Interviewer: Which surface of the target does this antibody cover?

Designer: It covers a pocket lined with aromatic and aliphatic side chains on a peptidyl-prolyl cis-trans isomerase, along with the more polar rim. All structures and outcomes here are computed predictions, not experimental measurements.

Interviewer: The target sequence is: MTDTNSKPEVDAPQGPAPEDLVIEDIVVGDGPEAAPGSTVDVHYLGVEYDSGEEFDSSWSRGQSINFPLQALIAGWQEGIPGMKVGGRRQLIVPPQKAYGPAGGGHQLSGKTLIFVIDLLGVS

The starting antibody Fv, numbered sequentially along each chain, is: VH: QVQLVQSGAEVKKPGSSVKVSCKASGGASYNGDSHWVRQAPGQGLEWMGIIYPSDGETYYNQRFKGRVTITADESTSTAYMELSSLRSEDTAVYYCARPVTPIYKVAIMDVWGQGTLVTVSS VL: DIVMTQTPLSLSVTPGQPASISCRSSQSLVDSDGDSNLHWYLQKPGQSPQLLIYEVSFRDSGVPDRFSGSGSGTDFTLKISRVEAEDVGVYYCMQNLEYPRTFGQGTKLEIK

Predicted starting complex, target first:
Amino acid sequence: MTDTNSKPEVDAPQGPAPEDLVIEDIVVGDGPEAAPGSTVDVHYLGVEYDSGEEFDSSWSRGQSINFPLQALIAGWQEGIPGMKVGGRRQLIVPPQKAYGPAGGGHQLSGKTLIFVIDLLGVS
Amino acid sequence: QVQLVQSGAEVKKPGSSVKVSCKASGGASYNGDSHWVRQAPGQGLEWMGIIYPSDGETYYNQRFKGRVTITADESTSTAYMELSSLRSEDTAVYYCARPVTPIYKVAIMDVWGQGTLVTVSS
Amino acid sequence: DIVMTQTPLSLSVTPGQPASISCRSSQSLVDSDGDSNLHWYLQKPGQSPQLLIYEVSFRDSGVPDRFSGSGSGTDFTLKISRVEAEDVGVYYCMQNLEYPRTFGQGTKLEIK
């Protein structure tokens, strides 16, 4: 049984990074469903695909984050709708749906990213 | 919570230099873009420059070009701003700022340090 | 440099009444992705600046819904539907479309 009250662990992926957004439910929630353009309350963990290194986590800050999807990277805008509150979802986000190609000036430009997202609320 | 803690107030003589530190704590390994903004007494905000810690790239407001050096130490999550050839008009509060998280599609300054007063007087 | 012009520079408002602050940029703030690079900050007396609104209309976490932002291109507005005593301070617009980042001159909001 997956424990959604604690920070998830991300196994080091094998093989080449996917070219497209990959969406995989770890836990399917039974609460309200997130729609495109929703404001979501989440816990999340972000890990670089190639290095396996964590680059961000709401768990390390001890508090969930409340975001309008429209203000977030494209991979989240596409990958979170359909999630239900109480669920946990993994996204593998290619650079074009995150921070763009290498050399773009962002710390994470050119990188494929893995997110594990717990949906705590929608509005 | 992510916090930015800056070094303490400084009193400097004209012609000298000051180096202000800004240490991030309370977050994950994310070492975000570090902006520096100053505010002279009774005046508005003036953006000084930015460093991207991942590759060390810097951009400076041309009004400070040649006098401002921004650096970062990723291992300590600390950014530094050094202003050289100080003049009395450099008396100001100096702030560091950065985004709390990289997941915003537009980089913003939503975490600010407490400010460091630098007084330049003879 | 992109010049950011705020009007008015000072506002005195009766509690409970609305307030409106204008920000105009010397060029469009829309980037190649269609996003508008205009943000609003509040500096309360004796405090560091704090983000209020990003990308024109998104409220930062914890910002009351009486604050709203609107506009496009070069003309932007911050509105407070009902001013409260805690809203006093100096409001700045800021662009991050290009370097250097630039702020407006600030609008001081006072309670009368």
């Amino acid at each position: 049984m997956t424990d959604t009250n604690s920070k998830p662990e991300v196994d080091a992926p094998q093989g080449p990074a996917p070219e497209d957004l990959v969406i995989e439910d770890i836990v399917v929630g039974d609460g309200p469903e997130a729609a495109p353009g929703s404001t979501v309350d989440v816990h999340y963990l972000g890990v670089e695909y190639d290095s396996g290194e964590e680059f961000d986590s709401s768990w390390s800050r001890g508090q969930s984050i409340n975001f309008p999807l429209q203000a977030l990277i494209a991979g989240w805008q596409e990958g979170i709708p359909g999630m239900k509150v109480g669920g946990r979802r993994q996204l593998i986000v290619p650079p074009q749906k995150a921070y763009g190609p290498a050399g773009g000036g962002h710390q994470l430009s050119g990188k494929t990213l893995i997110f594990v997202i717990d949906l705590l609320g929608v509005s | 919570q992510v916090q930015l803690v800056q070094s303490g107030a400084e009193v400097k003589k004209p012609g000298s230099s000051v180096k202000v530190s800004c240490k991030a704590s309370g977050g994950a390994s994310y070492n975000g873009d570090s902006h520096w903004v100053r505010q002279a007494p009774g005046q508005g905000l003036e953006w000084m420059g930015i460093i991207y810690p991942s590759d060390g790239e810097t951009y400076y407001n041309q009004r400070f070009k040649g006098r401002v050096t921004i650096t970062a130490d990723e291992s300590t999550s600390t950014a530094y701003m050094e202003l050289s050839s100080l003049r009395s008009e450099d008396t100001a509060v100096y702030y560091c700022a950065r985004p709390v998280t990289p997941i915003y599609k537009v980089a913003i300054m939503d975490v600010w340090g407490q400010g460091t007063l630098v007084t330049v007087s003879s | 440099d992109i010049v950011m012009t705020q009007t008015p520079l000072s506002l005195s408002v009766t509690p409970g009444q609305p307030a409106s602050i204008s920000c105009r940029s010397s060029q469009s703030l829309v980037d190649s992705d269609g996003d508008s690079n205009l943000h609003w900050y509040l500096q309360k007396p004796g405090q560091s600046p704090q983000l209020l609104i990003y990308e024109v209309s998104f409220r930062d976490s914890g910002v009351p819904d009486r604050f709203s932002g609107s506009g496009s291109g070069t003309d932007f507005t911050l509105k407070i539907s009902r001013v409260e005593a805690e809203d006093v301070g100096v409001y700045y617009c800021m662009q991050n479309l290009e370097y250097p980042r630039t702020f407006g001159q600030g609008t001081k909001l006072e309670i009368k």

What happens with heavy N31S and I103T?

Designer: The modelled interaction gets much weaker. Heavy Asn31 only grazes target Gln107, but heavy Ile103, in CDR-H3, sits among target Tyr44, Phe67, Leu72, Trp76 and Phe115. The mutant has no reliable pose. Smaller, polar threonine probably suits that pocket poorly, though the two mutations are not separated.

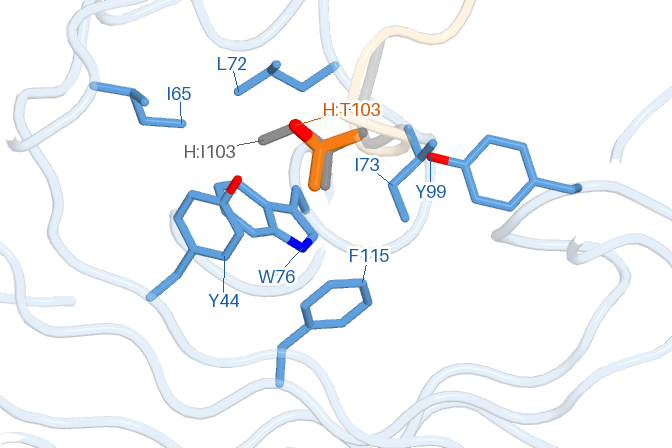
Heavy I103T near target Tyr44, Leu72 and Trp76, with the old side chain gray, the new one orange and target residues blue. Each close-up shows one of several predicted models, with close polar atoms joined by dashes; the description keeps to bonds found in a majority of the models.

Interviewer: And heavy I103M alone?

Designer: It is predicted to be harmful, and the mutant cannot be placed confidently. Methionine is hydrophobic too, so the pocket may prefer isoleucine's compact, branched shape.

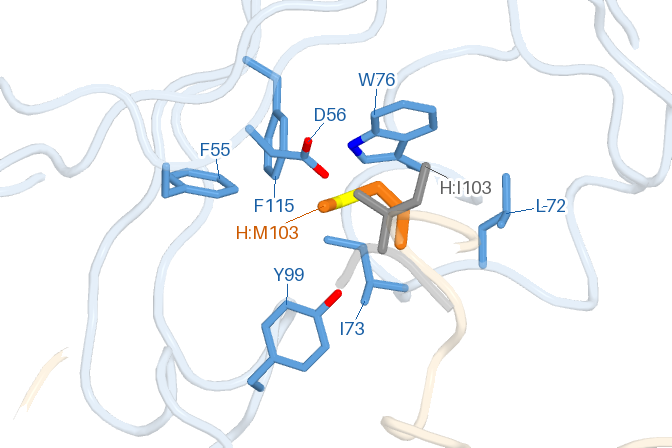
Heavy I103M with target Leu72, Trp76 and Phe115.

Interviewer: What about heavy P102Y with K105F?

Designer: The modelled interaction weakens, so the start remains the running best. Heavy Pro102 rests against target Phe55, Asp56 and Leu108, while heavy Lys105 hydrogen-bonds to the backbone of target Gln70 and Ala71. The new contacts are uncertain, but aromatic rings may crowd either side of the pocket.

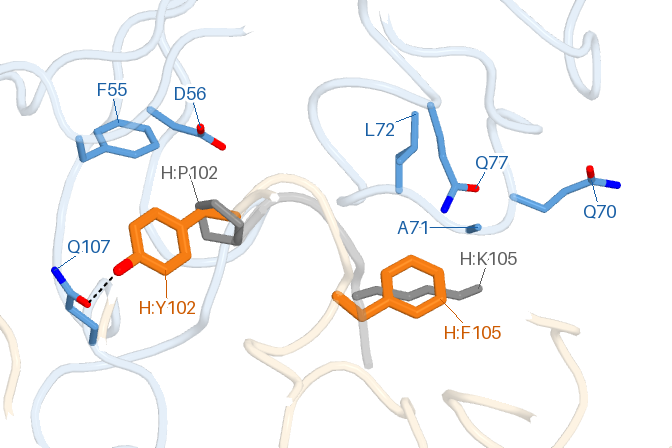
Heavy P102Y and K105F with target Phe55, Asp56, Gln70 and Ala71.

Interviewer: How does heavy Y30F fare?

Designer: It is predicted to be helpful and becomes the running best. This CDR-H1 residue keeps touching target Gln107 but loses its backbone hydrogen bond to target Phe55, while heavy Thr101 gains contact with target Phe67. Removing the hydroxyl may let the loops settle differently.

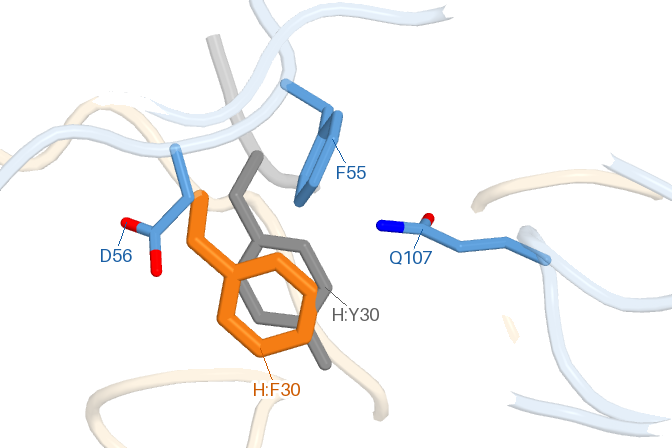
Heavy Y30F with target Phe55, Asp56 and Gln107.

Interviewer: What does heavy T101V do?

Designer: It makes the modelled interaction far weaker, with no dependable pose. Heavy Thr101 hydrogen-bonds to target Tyr44 and Asp56. Valine is similar in size but has no hydroxyl, which suggests those polar partners matter.

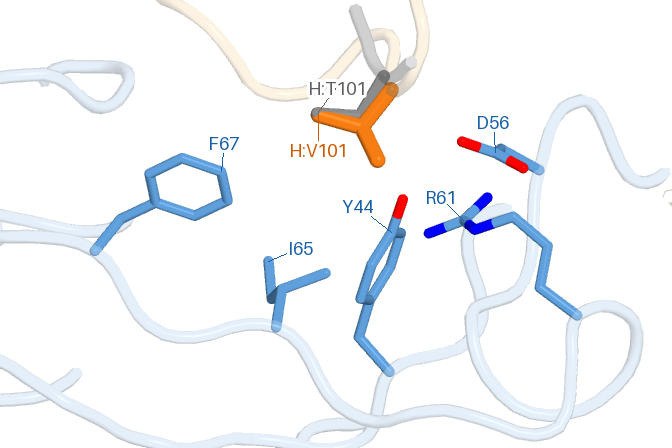
Heavy T101V with target Tyr44, Asp56 and Phe67.

Interviewer: And heavy F30Y with S54R?

Designer: The pair is predicted to be harmful. In CDR-H2, heavy Ser54 touches target Gln107, whereas arginine forms salt bridges with target Glu48 and Glu53. Heavy residue 30 shifts from target Gln107 to Asp56, and heavy Tyr52 and Ile103 gain contacts. These gains do not explain the result; undoing Y30F may contribute.

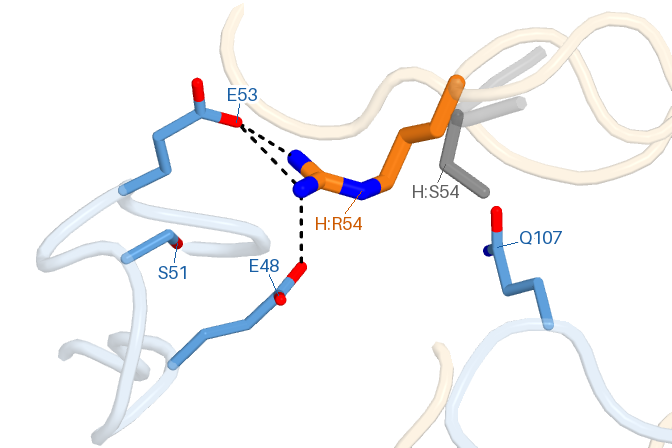
Heavy S54R with target Glu48, Glu53 and Gln107, the old binder laid onto the new pose.

Interviewer: What about heavy I103Y?

Designer: The modelled interaction becomes much weaker, and the mutant's placement is unclear. Tyrosine's bulky ring may not fit where isoleucine does, and could disturb this residue's backbone hydrogen bonds to target Ile73 and Tyr99.

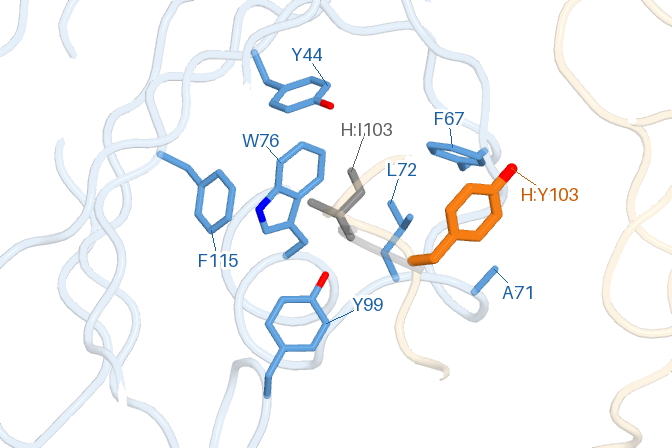
Heavy I103Y with target Tyr44, Trp76 and Tyr99.

Interviewer: How about heavy V100E with light F58W?

Designer: They are predicted to be very harmful, leaving no trustworthy pose. Heavy Val100 brushes target Arg61, and light Phe58, in CDR-L2, lies against target Pro68, Gln70 and Ala71. A partly buried charge or an oversized ring could be responsible.

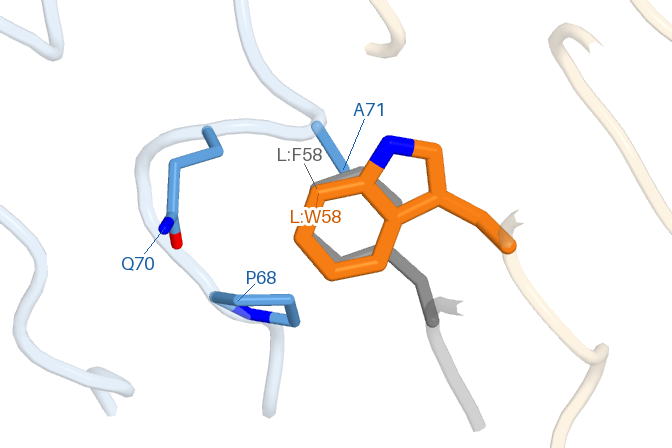
Light F58W with target Pro68, Gln70 and Ala71.

Interviewer: What happens with heavy K105N?

Designer: The modelled interaction gets far weaker. Lysine runs along target Ala71 and Leu72 and bonds to the Gln70 backbone. Asparagine's contacts are unresolved, but it is probably too short to do both.

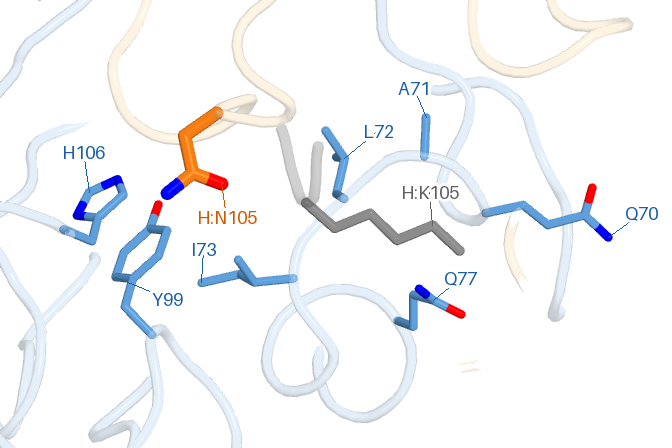
Heavy K105N with target Gln70, Ala71 and Leu72, the mutant laid onto the earlier design's pose.

Interviewer: And heavy Y52N with K105I?

Designer: This mutant is predicted to be very harmful and has no convincing pose. Heavy Tyr52 only skims target Gly105, so suspicion falls on losing heavy Lys105, whose polar tip isoleucine lacks. Either mutation could contribute, however.

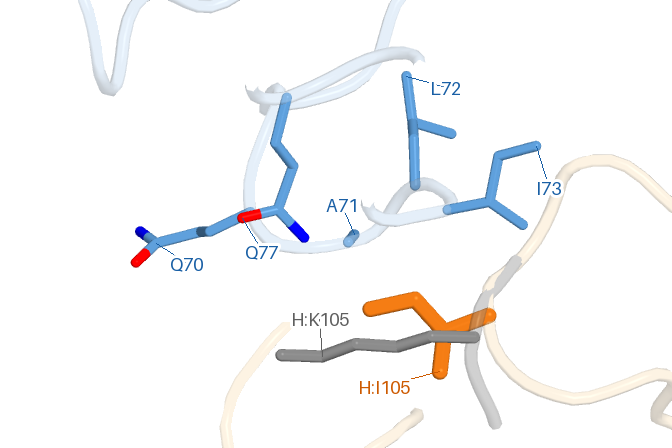
Heavy K105I with target Gln70, Ala71 and Leu72.

Interviewer: What do heavy S54H and I103F do?

Designer: They weaken the modelled interaction greatly, so the Y30F mutant remains the running best. The original residues touch target Gln107 and the pocket, respectively; their replacements cannot be located reliably. Phenylalanine may be too bulky, like tyrosine, although histidine's share is unknown.

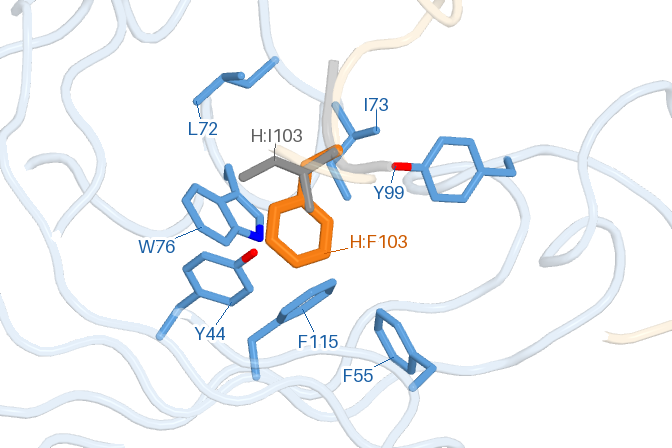
Heavy I103F with target Tyr44, Trp76 and Phe115.

Interviewer: How does heavy A28L with Y104R fare?

Designer: The modelled interaction gets stronger, and both join the running best. Heavy residue 28 grazes target Arg61 before and after. Heavy Tyr104 touches target Phe67 and Leu72, while arginine keeps only Phe67. Heavy Ile103 also loses its contact with target Phe67 and its backbone bond to target Tyr99. The contacts do not explain the gain.

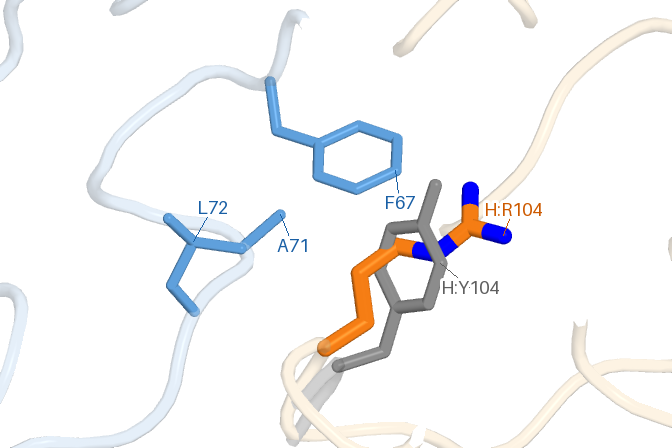
Heavy Y104R with target Phe67, Ala71 and Leu72.

Interviewer: What about heavy S54N with K105F?

Designer: That combination is predicted to be very harmful, and its pose is uncertain. Heavy Ser54 meets target Gln107, while heavy Lys105 follows the target stretch from Gln70 to Ile73. A rigid, nonpolar ring plausibly suits that stretch poorly, though S54N may contribute.

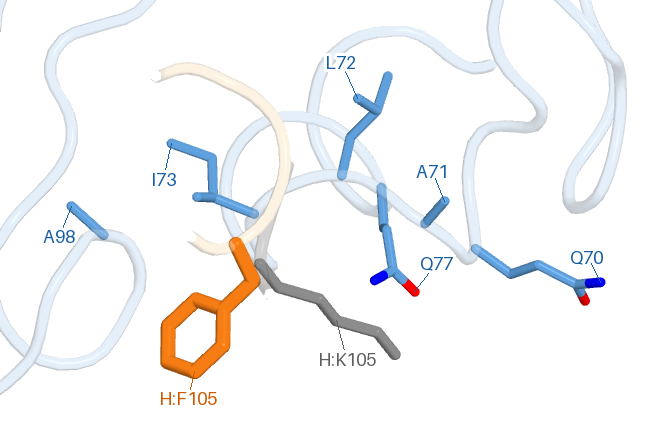
Heavy K105F with target Gln70, Ala71, Leu72 and Ile73.

Interviewer: And heavy V100L with A107P?

Designer: They are predicted to be helpful and carry forward into the running best. Leucine keeps valine's contact with target Arg61, and heavy Ile103 regains target Phe67. Heavy residue 107 makes no steady target contact either way. Leucine may pack better, or proline may stiffen CDR-H3, but neither is tested alone.

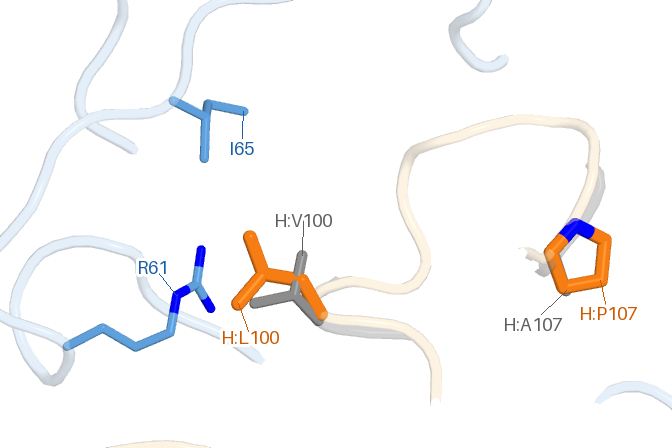
Heavy V100L and A107P with target Arg61 and Ile65.

Interviewer: What happens with heavy N31K and P102A?

Designer: They are predicted to be harmless but bring no clear gain, so the running best stays. Heavy residue 31 loses its hydrogen bond to the target Phe55 backbone. Alanine keeps proline's packing against target Phe55 and Asp56, drops that against Tyr99 and Leu108, and adds a backbone bond to Asp56. Heavy Ser29 gains a bond to target Glu54, while heavy Ser54 leaves target Gln107. These changes may cancel out.

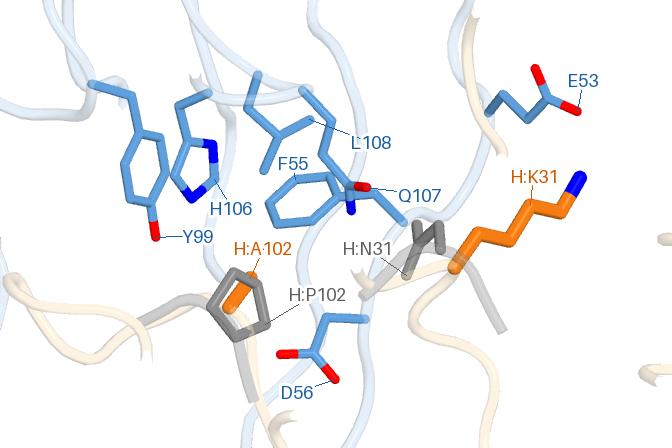
Heavy P102A and N31K with target Phe55, Asp56, Tyr99 and Gln107.

Interviewer: How about heavy I103F with K105M?

Designer: The modelled interaction gets much weaker, with no reliable placement. Phenylalanine may overfill isoleucine's pocket, and methionine lacks lysine's amino group for bonding near target Gln70. Their effects cannot be separated.

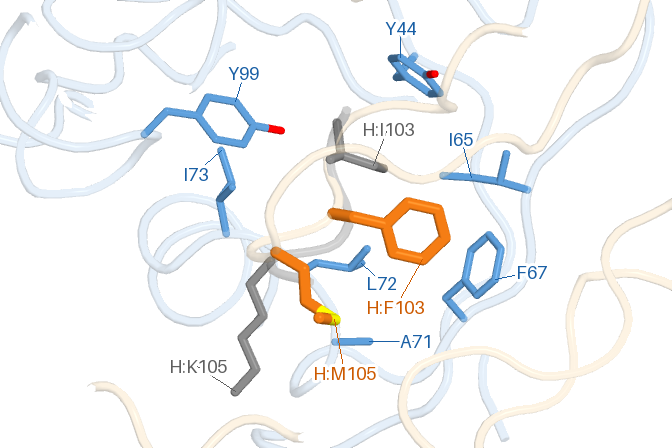
Heavy I103F and K105M with target Tyr44, Phe67, Ala71 and Leu72.

Interviewer: Which design is best overall?

Designer: The one carrying heavy A28L, Y30F, V100L, Y104R and A107P, whose modelled interaction is much stronger than at the start: VH: QVQLVQSGAEVKKPGSSVKVSCKASGGLSFNGDSHWVRQAPGQGLEWMGIIYPSDGETYYNQRFKGRVTITADESTSTAYMELSSLRSEDTAVYYCARPLTPIRKVPIMDVWGQGTLVTVSS VL: DIVMTQTPLSLSVTPGQPASISCRSSQSLVDSDGDSNLHWYLQKPGQSPQLLIYEVSFRDSGVPDRFSGSGSGTDFTLKISRVEAEDVGVYYCMQNLEYPRTFGQGTKLEIK

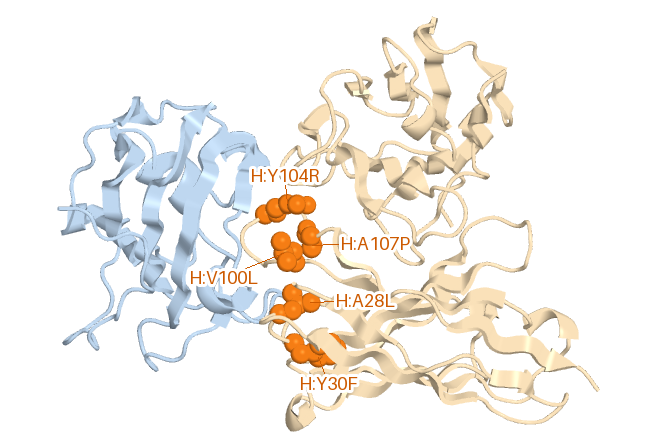
The final complex, with the target pale blue, the binder pale orange and side chains that differ from the start as orange spheres.

Interviewer: What does this target want from a binder?

Designer: The predictions favor a CDR-H3 with branched, hydrophobic heavy Ile103 in the pocket, the heavy Thr101 hydroxyl beside target Tyr44 and Asp56, and long, polar-tipped heavy Lys105 along target Gln70 to Leu72. Heavy position 102 appears to suit a small residue, proline or alanine.

Around that core, they favor heavy Phe30 over tyrosine, plus the heavy pairs Leu28 with Arg104 and Leu100 with Pro107. They argue against aromatic, polar or unbranched replacements for heavy Ile103, removing the heavy Thr101 hydroxyl, and shortening heavy Lys105 or making it nonpolar.